An aspartate in a loop sits in the middle of this site, with several heavy-chain residues of the starting antibody Fv gathered around it. It belongs to the target, a Knr4/Smi1-like domain-containing protein from Listeria. All the structures and effects described here are computed predictions, and none has been checked at the bench.

Target: MARNTKLARENGLSDAFIAIAEDGTGDLLCLRIGDSAELLREVYVWLHETCECEQIYRDLGEMIRMQE

Starting Fv: VH: EVKLEESGGGLVQPGRSMKLSCVASGFASGRYSMNWVRQSPEKGLEWIAQIRSYYRRRETYYSDSVKGRFTISRDDSKSSVYLQMKNLRSEDMGIYYCTWRYSGDDNWGQGTSVTVSS VL: DVVMTQTPLSLPVSLGDQASISCRSSQSLVNSGGIDLLHWYLQKPGQSPKLLIHRAKDRASGVPDRFSGSGSGTDFTLKISRVEAEDLGVYFCSQTLNHRVTFGGGTKLELK

Predicted starting complex, target first:
Amino acid sequence: MARNTKLARENGLSDAFIAIAEDGTGDLLCLRIGDSAELLREVYVWLHETCECEQIYRDLGEMIRMQE
Amino acid sequence: EVKLEESGGGLVQPGRSMKLSCVASGFASGRYSMNWVRQSPEKGLEWIAQIRSYYRRRETYYSDSVKGRFTISRDDSKSSVYLQMKNLRSEDMGIYYCTWRYSGDDNWGQGTSVTVSS
Amino acid sequence: DVVMTQTPLSLPVSLGDQASISCRSSQSLVNSGGIDLLHWYLQKPGQSPKLLIHRAKDRASGVPDRFSGSGSGTDFTLKISRVEAEDLGVYFCSQTLNHRVTFGGGTKLELK
């Protein structure tokens, strides 16, 4: 996943985000890094076509419940 | 080892229905987009449908040639992806592959053959 | 839908030759970050297709460096610097823009 974060940052992913998963399309699941270097709870998707992050879940718990 | 295994193909009459299955093993398939792609001598490789991962709410996408007739779905508890094909036409015949990508690599099953003949 | 046009349809070669295959798309395949969403596959006889190059220039895992991809926007090229017997088969380009995938018609690389 570190390779995908590095590649995405070369293509516009802000240093404020870290990729935590990929889905094979080029889009990345991300968390935001707070001002004190902590990981914030909100879950984002980085859209590889627009190179923008969009919040998709309040937290990982909401996302994990979607596995059902 | 990552493996995709398609099943459910065979001979079917025009206008009838058929359901294909793809069983994934060796990876957490629920986390990835999965696709159906068919191959025929007349049209070559033709993408049919995609279903996104659970964290993308399992959104689905279809080629225009099958939209309204085919439904892609998944059951992540069984590591399986399905293609429900309704109102089959002769143009739908071919080898149907289940496929996915990860980090600059891909896997395709061996395919299941669909023959549409009266 | 984005139309992908490959040339030539058939490419006869001798082993050791350089080979060049062209793919043209009906619209630009570049995303907002400057990455071309263009991919190359090889299908060897009797096998399923296999990813060769993704994002126009990036070799897939295990692909030898004699394969290289180039081009941008609407015009793309796959080159093989020294054709080997294992390289014979049908090459396809594809695009993955806007959740829609289309493939080129294929180029058969075959012995003279």
């Amino acid at each position: 996943m570190a390779r995908n974060t590095k590649l995405a940052r070369e293509n516009g992913l802000s240093d404020a985000f870290i990729a935590i998963a990929e889905d094979g399309t080029g889009d990345l699941l991300c968390l935001r890094i707070g001002d004190s270097a902590e990981l914030l709870r909100e879950v984002y998707v980085w859209l590889h076509e627009t190179c923008e992050c969009e919040q998709i879940y309040r937290d990982l718990g909401e996302m994990i419940r979607m596995q059902e | 080892e990552v493996k995709l295994e398609e099943s459910g193909g065979g001979l079917v009459q025009p206008g009838r229905s058929m359901k294909l299955s793809c069983v994934a093993s060796g990876f957490a398939s629920g986390r990835y987009s999965m696709n159906w792609v068919r191959q025929s001598p007349e049209k070559g490789l033709e993408w049919i449908a995609q279903i996104r991962s659970y964290y993308r709410r399992r959104e689905t996408y279809y080629s225009d040639s099958v939209k309204g007739r085919f439904t892609i779905s998944r059951d992540d508890s069984k590591s399986s992806v399905y293609l429900q094909m309704k109102n089959l036409r002769s143009e739908d015949m071919g080898i149907y592959y289940c496929t996915w990508r990860y980090s600059g690599d891909d896997n395709w099953g061996q395919g299941t053959s669909v023959t549409v003949s009266s | 839908d984005v139309v992908m046009t490959q040339t030539p349809l058939s490419l006869p070669v001798s082993l050791g030759d350089q080979a060049s295959i062209s793919c043209r798309s009906s619209q630009s395949l570049v995303n907002s970050g400057g990455i071309d969403l263009l991919h190359w596959y090889l299908q060897k006889p009797g096998q399923s297709p296999k990813l060769l190059i993704h994002r126009a220039k990036d070799r897939a895992s295990g692909v030898p460096d004699r394969f290289s991809g180039s081009g941008s926007g609407t015009d793309f090229t796959l080159k093989i610097s020294r054709v080997e017997a294992e390289d014979l088969g049908v090459y396809f380009c594809s695009q993955t823009l806007n959740h829609r995938v289309t493939f080129g018609g294929g180029t058969k690389l075959e012995l003279k």

That aspartate is D23. Target residues carry no prefix, while binder residues take H: or L: for the heavy or light chain and are numbered sequentially along it. Each variant is built on the working design, meaning the best so far, and compared with it.

## Variant 1: H:Y102L

H:Y102, in CDR-H3, rests against E22 and here becomes leucine. The predicted call is no real change in binding. Leucine only grazes G24, and H:Y32 picks up a hydrogen bond to E22, so the ring appears dispensable.

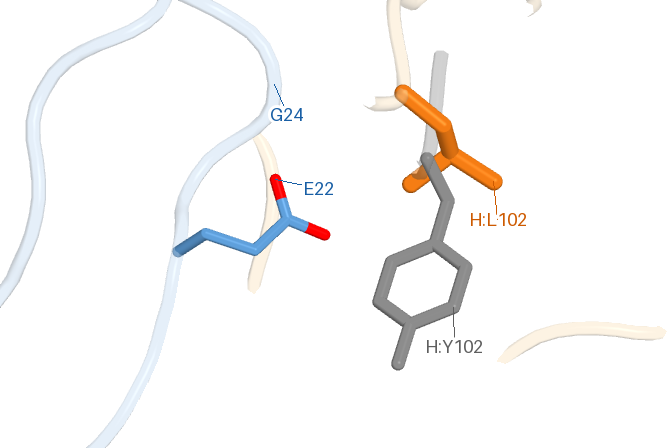
H:Y102L near E22 and G24, with the old side chain in gray, the new one in orange and target residues in blue. Here and below, any dashes link polar atoms that lie close in one sampled model; the text goes by what most predictions agree on, which may be fewer bonds.

## Variant 2: H:Y102N and L:L97I

The same tyrosine becomes asparagine, while L:L97, which brushes E49 from CDR-L3, becomes isoleucine. With both, the modelled complex seems just as tightly bound. Asparagine lightly touches E22 and G24, as isoleucine does H48 and E49, again suggesting that little depends on the tyrosine.

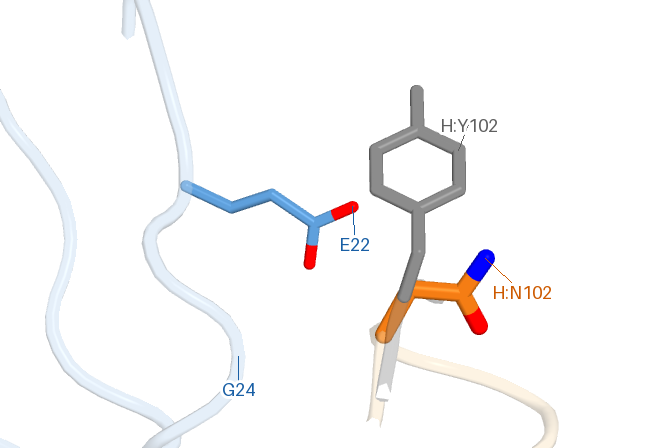
H:Y102N beside E22 and G24.

## Variant 3: H:S103Q

H:S103 in CDR-H3 hydrogen-bonds to E22 through its backbone. Given glutamine here, the variant is expected to roughly equal the working design. That bond goes, and the longer side chain reaches R3, N4 and E22 without engaging them firmly.

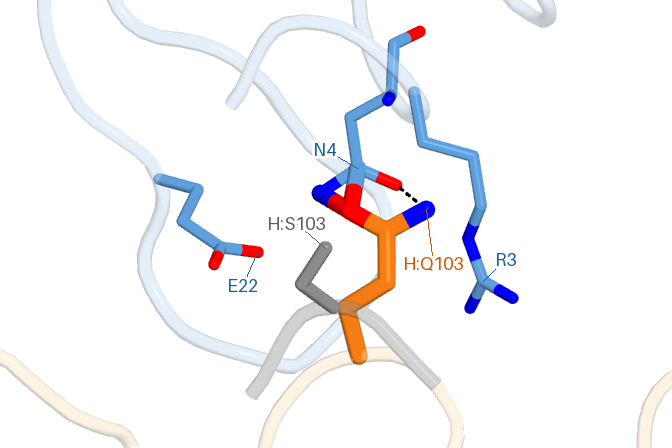
H:S103Q with R3, N4 and E22.

## Variant 4: H:Y55R

H:Y55 in CDR-H2 lies against D23, L29 and M63 and hydrogen-bonds to the backbone of E22 and D23, while its own backbone bonds to Y57. The prediction for arginine is reduced binding. The variant has no reliable pose from which to read contacts, but a charged group probably suits the nonpolar L29 and M63 less than a ring does.

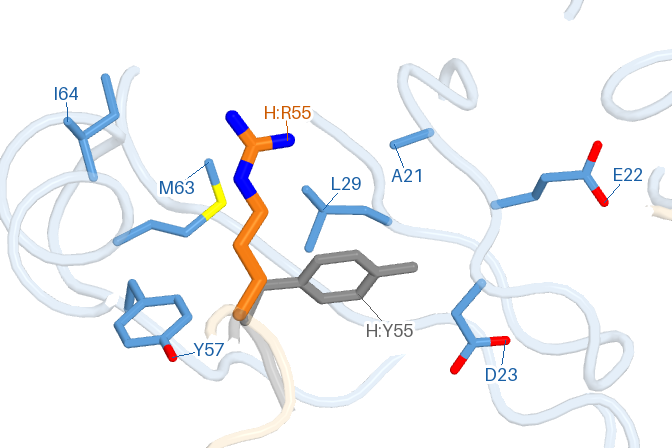
H:Y55R laid onto the earlier design's pose, among residues including D23, L29, Y57 and M63.

## Variant 5: L:I35F and L:V101P

L:I35 in CDR-L1 leans on N11, and L:V101 in CDR-L3 has no consistent target contact. With phenylalanine and proline in their places, the modelled complex seems far more loosely bound and cannot be placed with confidence. The ring may crowd N11, or proline may distort CDR-L3, but the two effects cannot be separated.

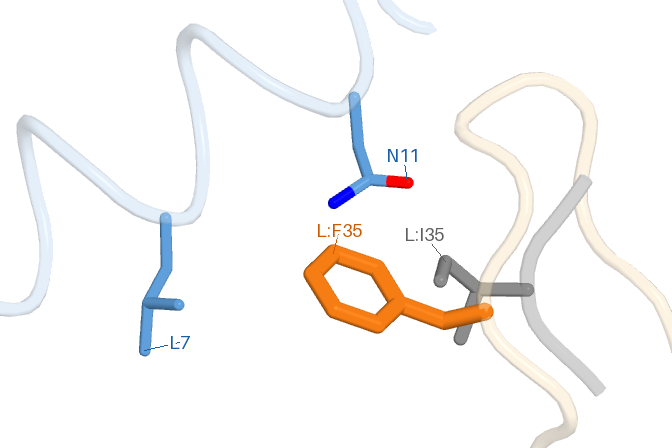
L:I35F next to L7 and N11.

## Variant 6: H:Y54D, H:Y55K and L:S32G

H:Y54 covers M63, M66 and Q67, beside H:Y55 on L29 and M63. In CDR-L1, L:S32 bonds to the E49 backbone and touches T50 and C51. Given aspartate, lysine and glycine respectively, the variant is expected to fall short of the working design.

No dependable pose emerges. Replacing two rings with charges on a methionine-rich surface is a plausible cause, in line with H:Y55R, though glycine could also loosen CDR-L1.

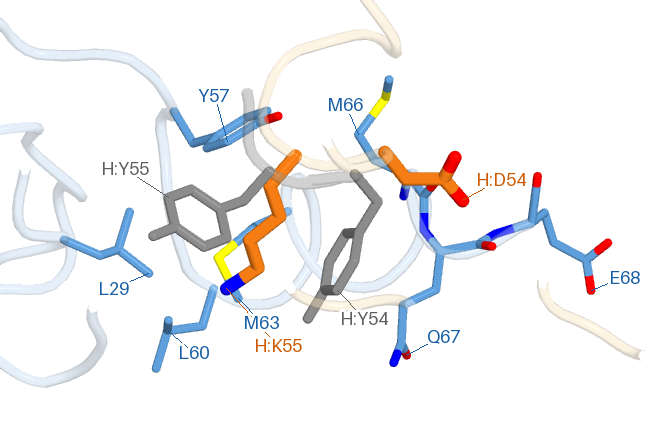
H:Y54D and H:Y55K laid onto the earlier design's pose, near residues including L29, M63, M66 and Q67.

## Variant 7: L:G33D and L:R55M

L:G33 in CDR-L1 skims N11 and C51, and L:R55 in CDR-L2 skims L7 and G26. For aspartate and methionine together, the predicted call is greatly reduced binding, with the pose left uncertain. Such light contacts do not explain the loss. There may be no room for a side chain at the glycine, or the arginine's charge may matter.

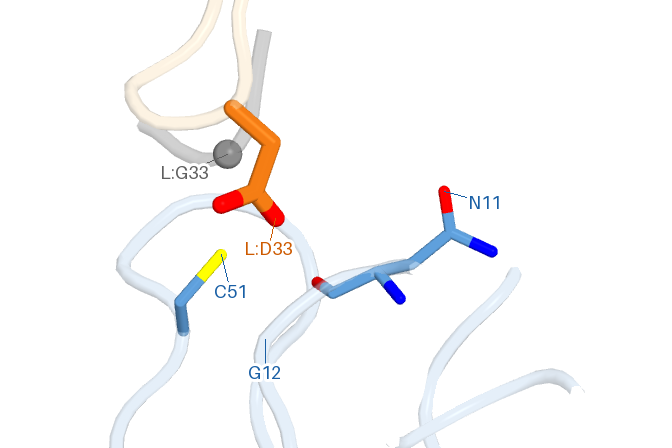
L:G33D with N11, G12 and C51.

## Variant 8: H:S103N

H:S103, with its backbone bond to E22, now becomes asparagine. With this substitution, the computed complex seems about as tight as before. Asparagine finds no lasting contact, so a neutral amide of either length appears to add nothing here.

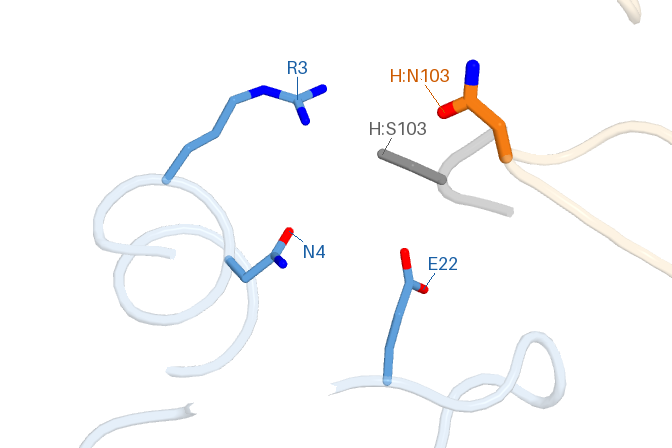
H:S103N with R3, N4 and E22.

## Variant 9: H:R101Y and H:Y102R

Two CDR-H3 neighbours trade identities: H:R101, which just reaches G24, and H:Y102, which lies on E22. Given the swap, the variant is expected to match the working design. Each new residue inherits its position's contact, and the arginine forms no salt bridge with E22, which may be why nothing is gained.

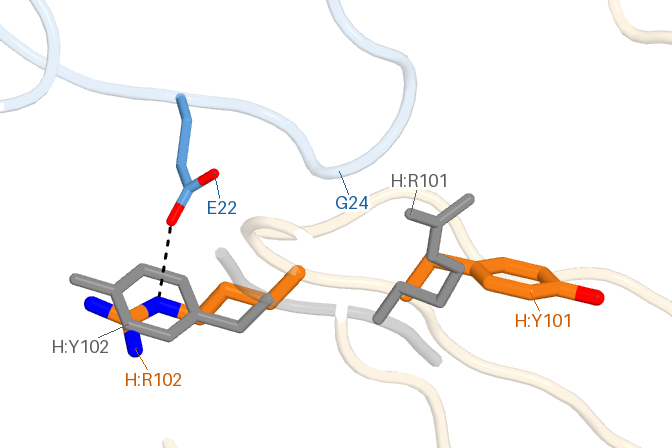
H:R101Y and H:Y102R near E22 and G24.

## Variant 10: H:R52K

H:R52 in CDR-H2 makes salt bridges to D23 and D27 and a hydrogen bond to T25. Lysine is predicted to reduce binding, and it yields no trustworthy pose. Since the charge is unchanged, the likely issue is geometry: arginine's flat guanidinium can span several acceptors more readily than lysine's single amine. The starting Fv remains the working design.

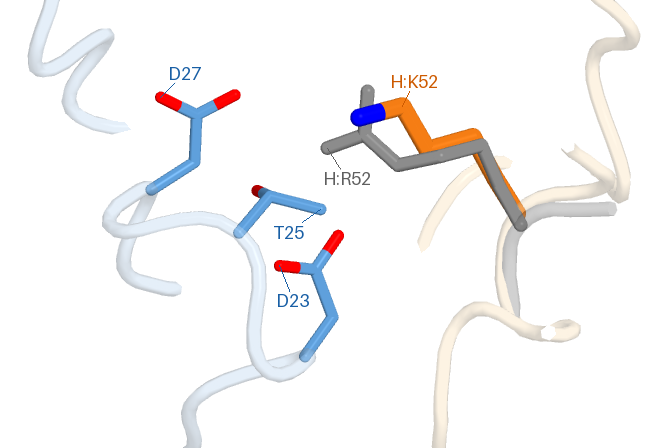
H:R52K with D23, T25 and D27.

## Variant 11: H:S53P and H:G104D

H:S53 in CDR-H2 makes glancing contact with D23, and H:G104 in CDR-H3 has no stable partner on the target. With proline and aspartate respectively, the modelled complex seems more tightly bound, and both are carried forward.

Proline settles against D23 and may stiffen the loop that holds H:R52. The aspartate makes no steady contact at this stage, and some contacts elsewhere drop out, including the bond from H:R52 to T25. Neither substitution can take the credit alone.

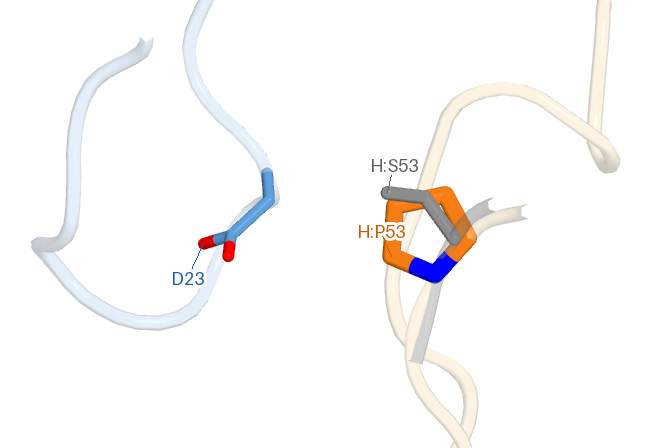
H:S53P beside D23.

## Variant 12: H:S103D

In the new working design, H:S103 hydrogen-bonds to R3 as well as E22. Given aspartate here, the variant is expected to surpass that design, and it takes its place.

H:D103 lies against R3 and forms a salt bridge with it, and the contacts lost in the previous step return. Charge pairing is the likely benefit. That fits the lack of gain from glutamine and asparagine, although those were tried before H:S53P and H:G104D.

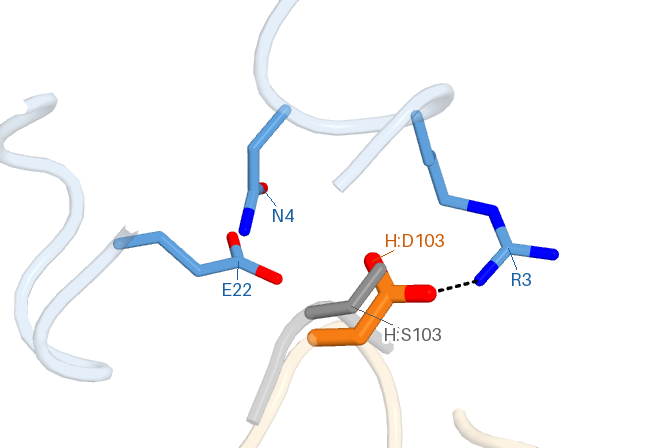
H:S103D with R3, N4 and E22.

## Variant 13: H:R58Y and H:D103S

H:R58 in CDR-H2, which bonds to the backbone of M66 and Q67, becomes tyrosine, while H:D103, the partner of R3, reverts to serine. The predicted call is weaker binding, so the working design stays. Tyrosine merely brushes M66 and Q67, and serine loses hold of R3. Undoing the previous gain could account for the drop, leaving the tyrosine's share unclear.

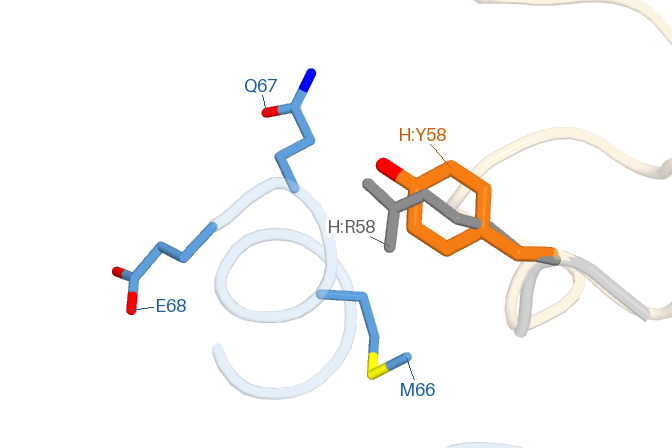
H:R58Y near M66, Q67 and E68.

## Variant 14: L:I35T

L:I35 presents a purely nonpolar side chain to the amide of N11. With threonine instead, the computed complex seems more tightly bound, and the substitution is kept. Threonine hydrogen-bonds to N11, so it probably helps by offering a polar partner while retaining a compact, branched shape.

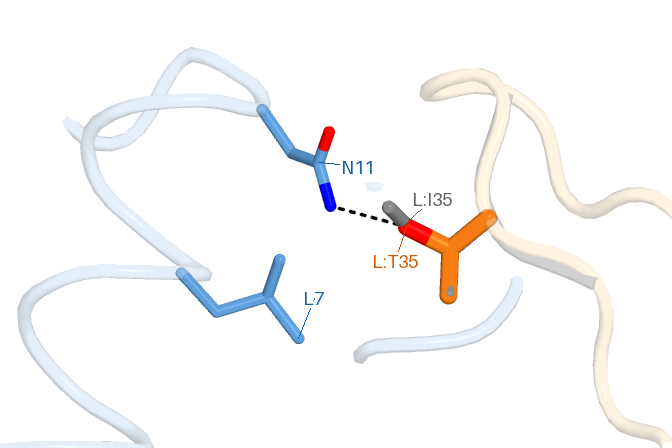
L:I35T next to L7 and N11.

## Variant 15: H:Y55W, H:R58Y and H:R101A

H:Y55 now contacts A21, D23, L29 and M63 and bonds to the E22 backbone. H:R58 holds the backbone of M66 and Q67, and H:R101 grazes G24. Given tryptophan, tyrosine and alanine respectively, the variant is expected to bind better than the working design, and all three are adopted.

Tryptophan gives up the bond to E22 but extends its packing to E22 and L28, keeping the backbone bond to Y57. H:Y58 and H:A101 hardly touch the target, and H:D103 trades its R3 salt bridge for contacts with M1. Fuller coverage by the larger ring is the most plausible explanation, though no variant isolates it.

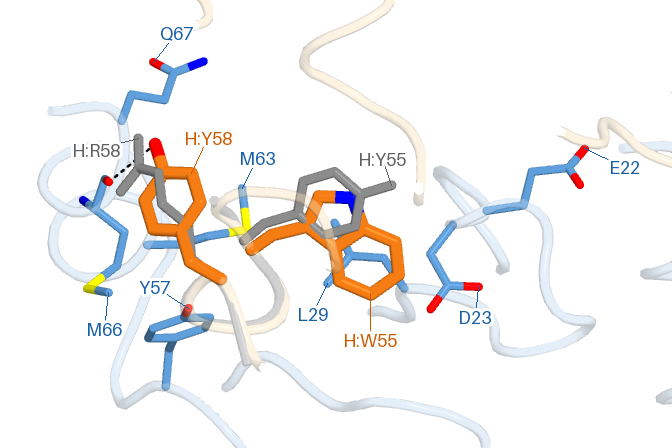
H:Y55W and H:R58Y among residues including E22, D23, L29, M63, M66 and Q67.

## Variant 16: H:Y32H, L:S32K and L:R55F

H:Y32 in CDR-H1 now only skirts E22, D23 and G24. L:S32 pairs backbone to backbone with E49, and L:R55 bonds to N4 and rests on L7. For histidine, lysine and phenylalanine respectively, the prediction is essentially unchanged binding, so none is kept.

Histidine grazes D23, and phenylalanine keeps L7 but loses N4. Lysine preserves the serine's contacts with E49, T50 and C51, probably because they rely largely on the main chain.

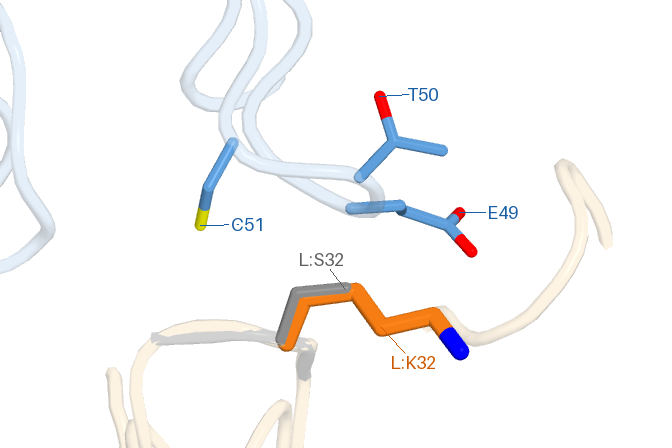
L:S32K with E49, T50 and C51.

## The resulting design and what the target wants

The best design is variant 15, which is predicted to bind far better than the start. It carries H:S53P, H:Y55W, H:R58Y, H:R101A, H:S103D, H:G104D and L:I35T.

Final Fv: VH: EVKLEESGGGLVQPGRSMKLSCVASGFASGRYSMNWVRQSPEKGLEWIAQIRPYWRRYETYYSDSVKGRFTISRDDSKSSVYLQMKNLRSEDMGIYYCTWAYDDDDNWGQGTSVTVSS VL: DVVMTQTPLSLPVSLGDQASISCRSSQSLVNSGGTDLLHWYLQKPGQSPKLLIHRAKDRASGVPDRFSGSGSGTDFTLKISRVEAEDLGVYFCSQTLNHRVTFGGGTKLELK

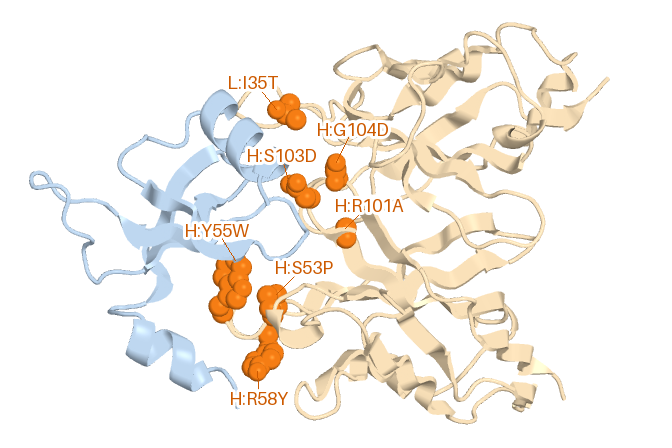
The whole final complex, with the target in pale blue, the binder in pale orange and side chains that differ from the start as orange spheres.

The predictions favor an interface built around CDR-H2. Arginines at H:52 and H:56 pair with D23 and D27, and proline at H:53 sits against D23. Aromatic rings at H:54 and H:55 cover the surface around L29, M63 and M66, with tryptophan at H:55 in the best design.

Around that core, they favor acidic CDR-H3 residues near R3: in the final model, H:D104 supplies the salt bridge while H:D103 bonds to the nearby target backbone. On the light chain, they favor a small polar residue at L:35 for N11, alongside backbone bonds to E49. H:102 accepts quite different side chains.

The models argue against lysine at H:52 and positive charge at H:55. The pairs L:I35F with L:V101P and L:G33D with L:R55M bring the largest predicted losses, so treat all four substitutions with caution until they are examined singly.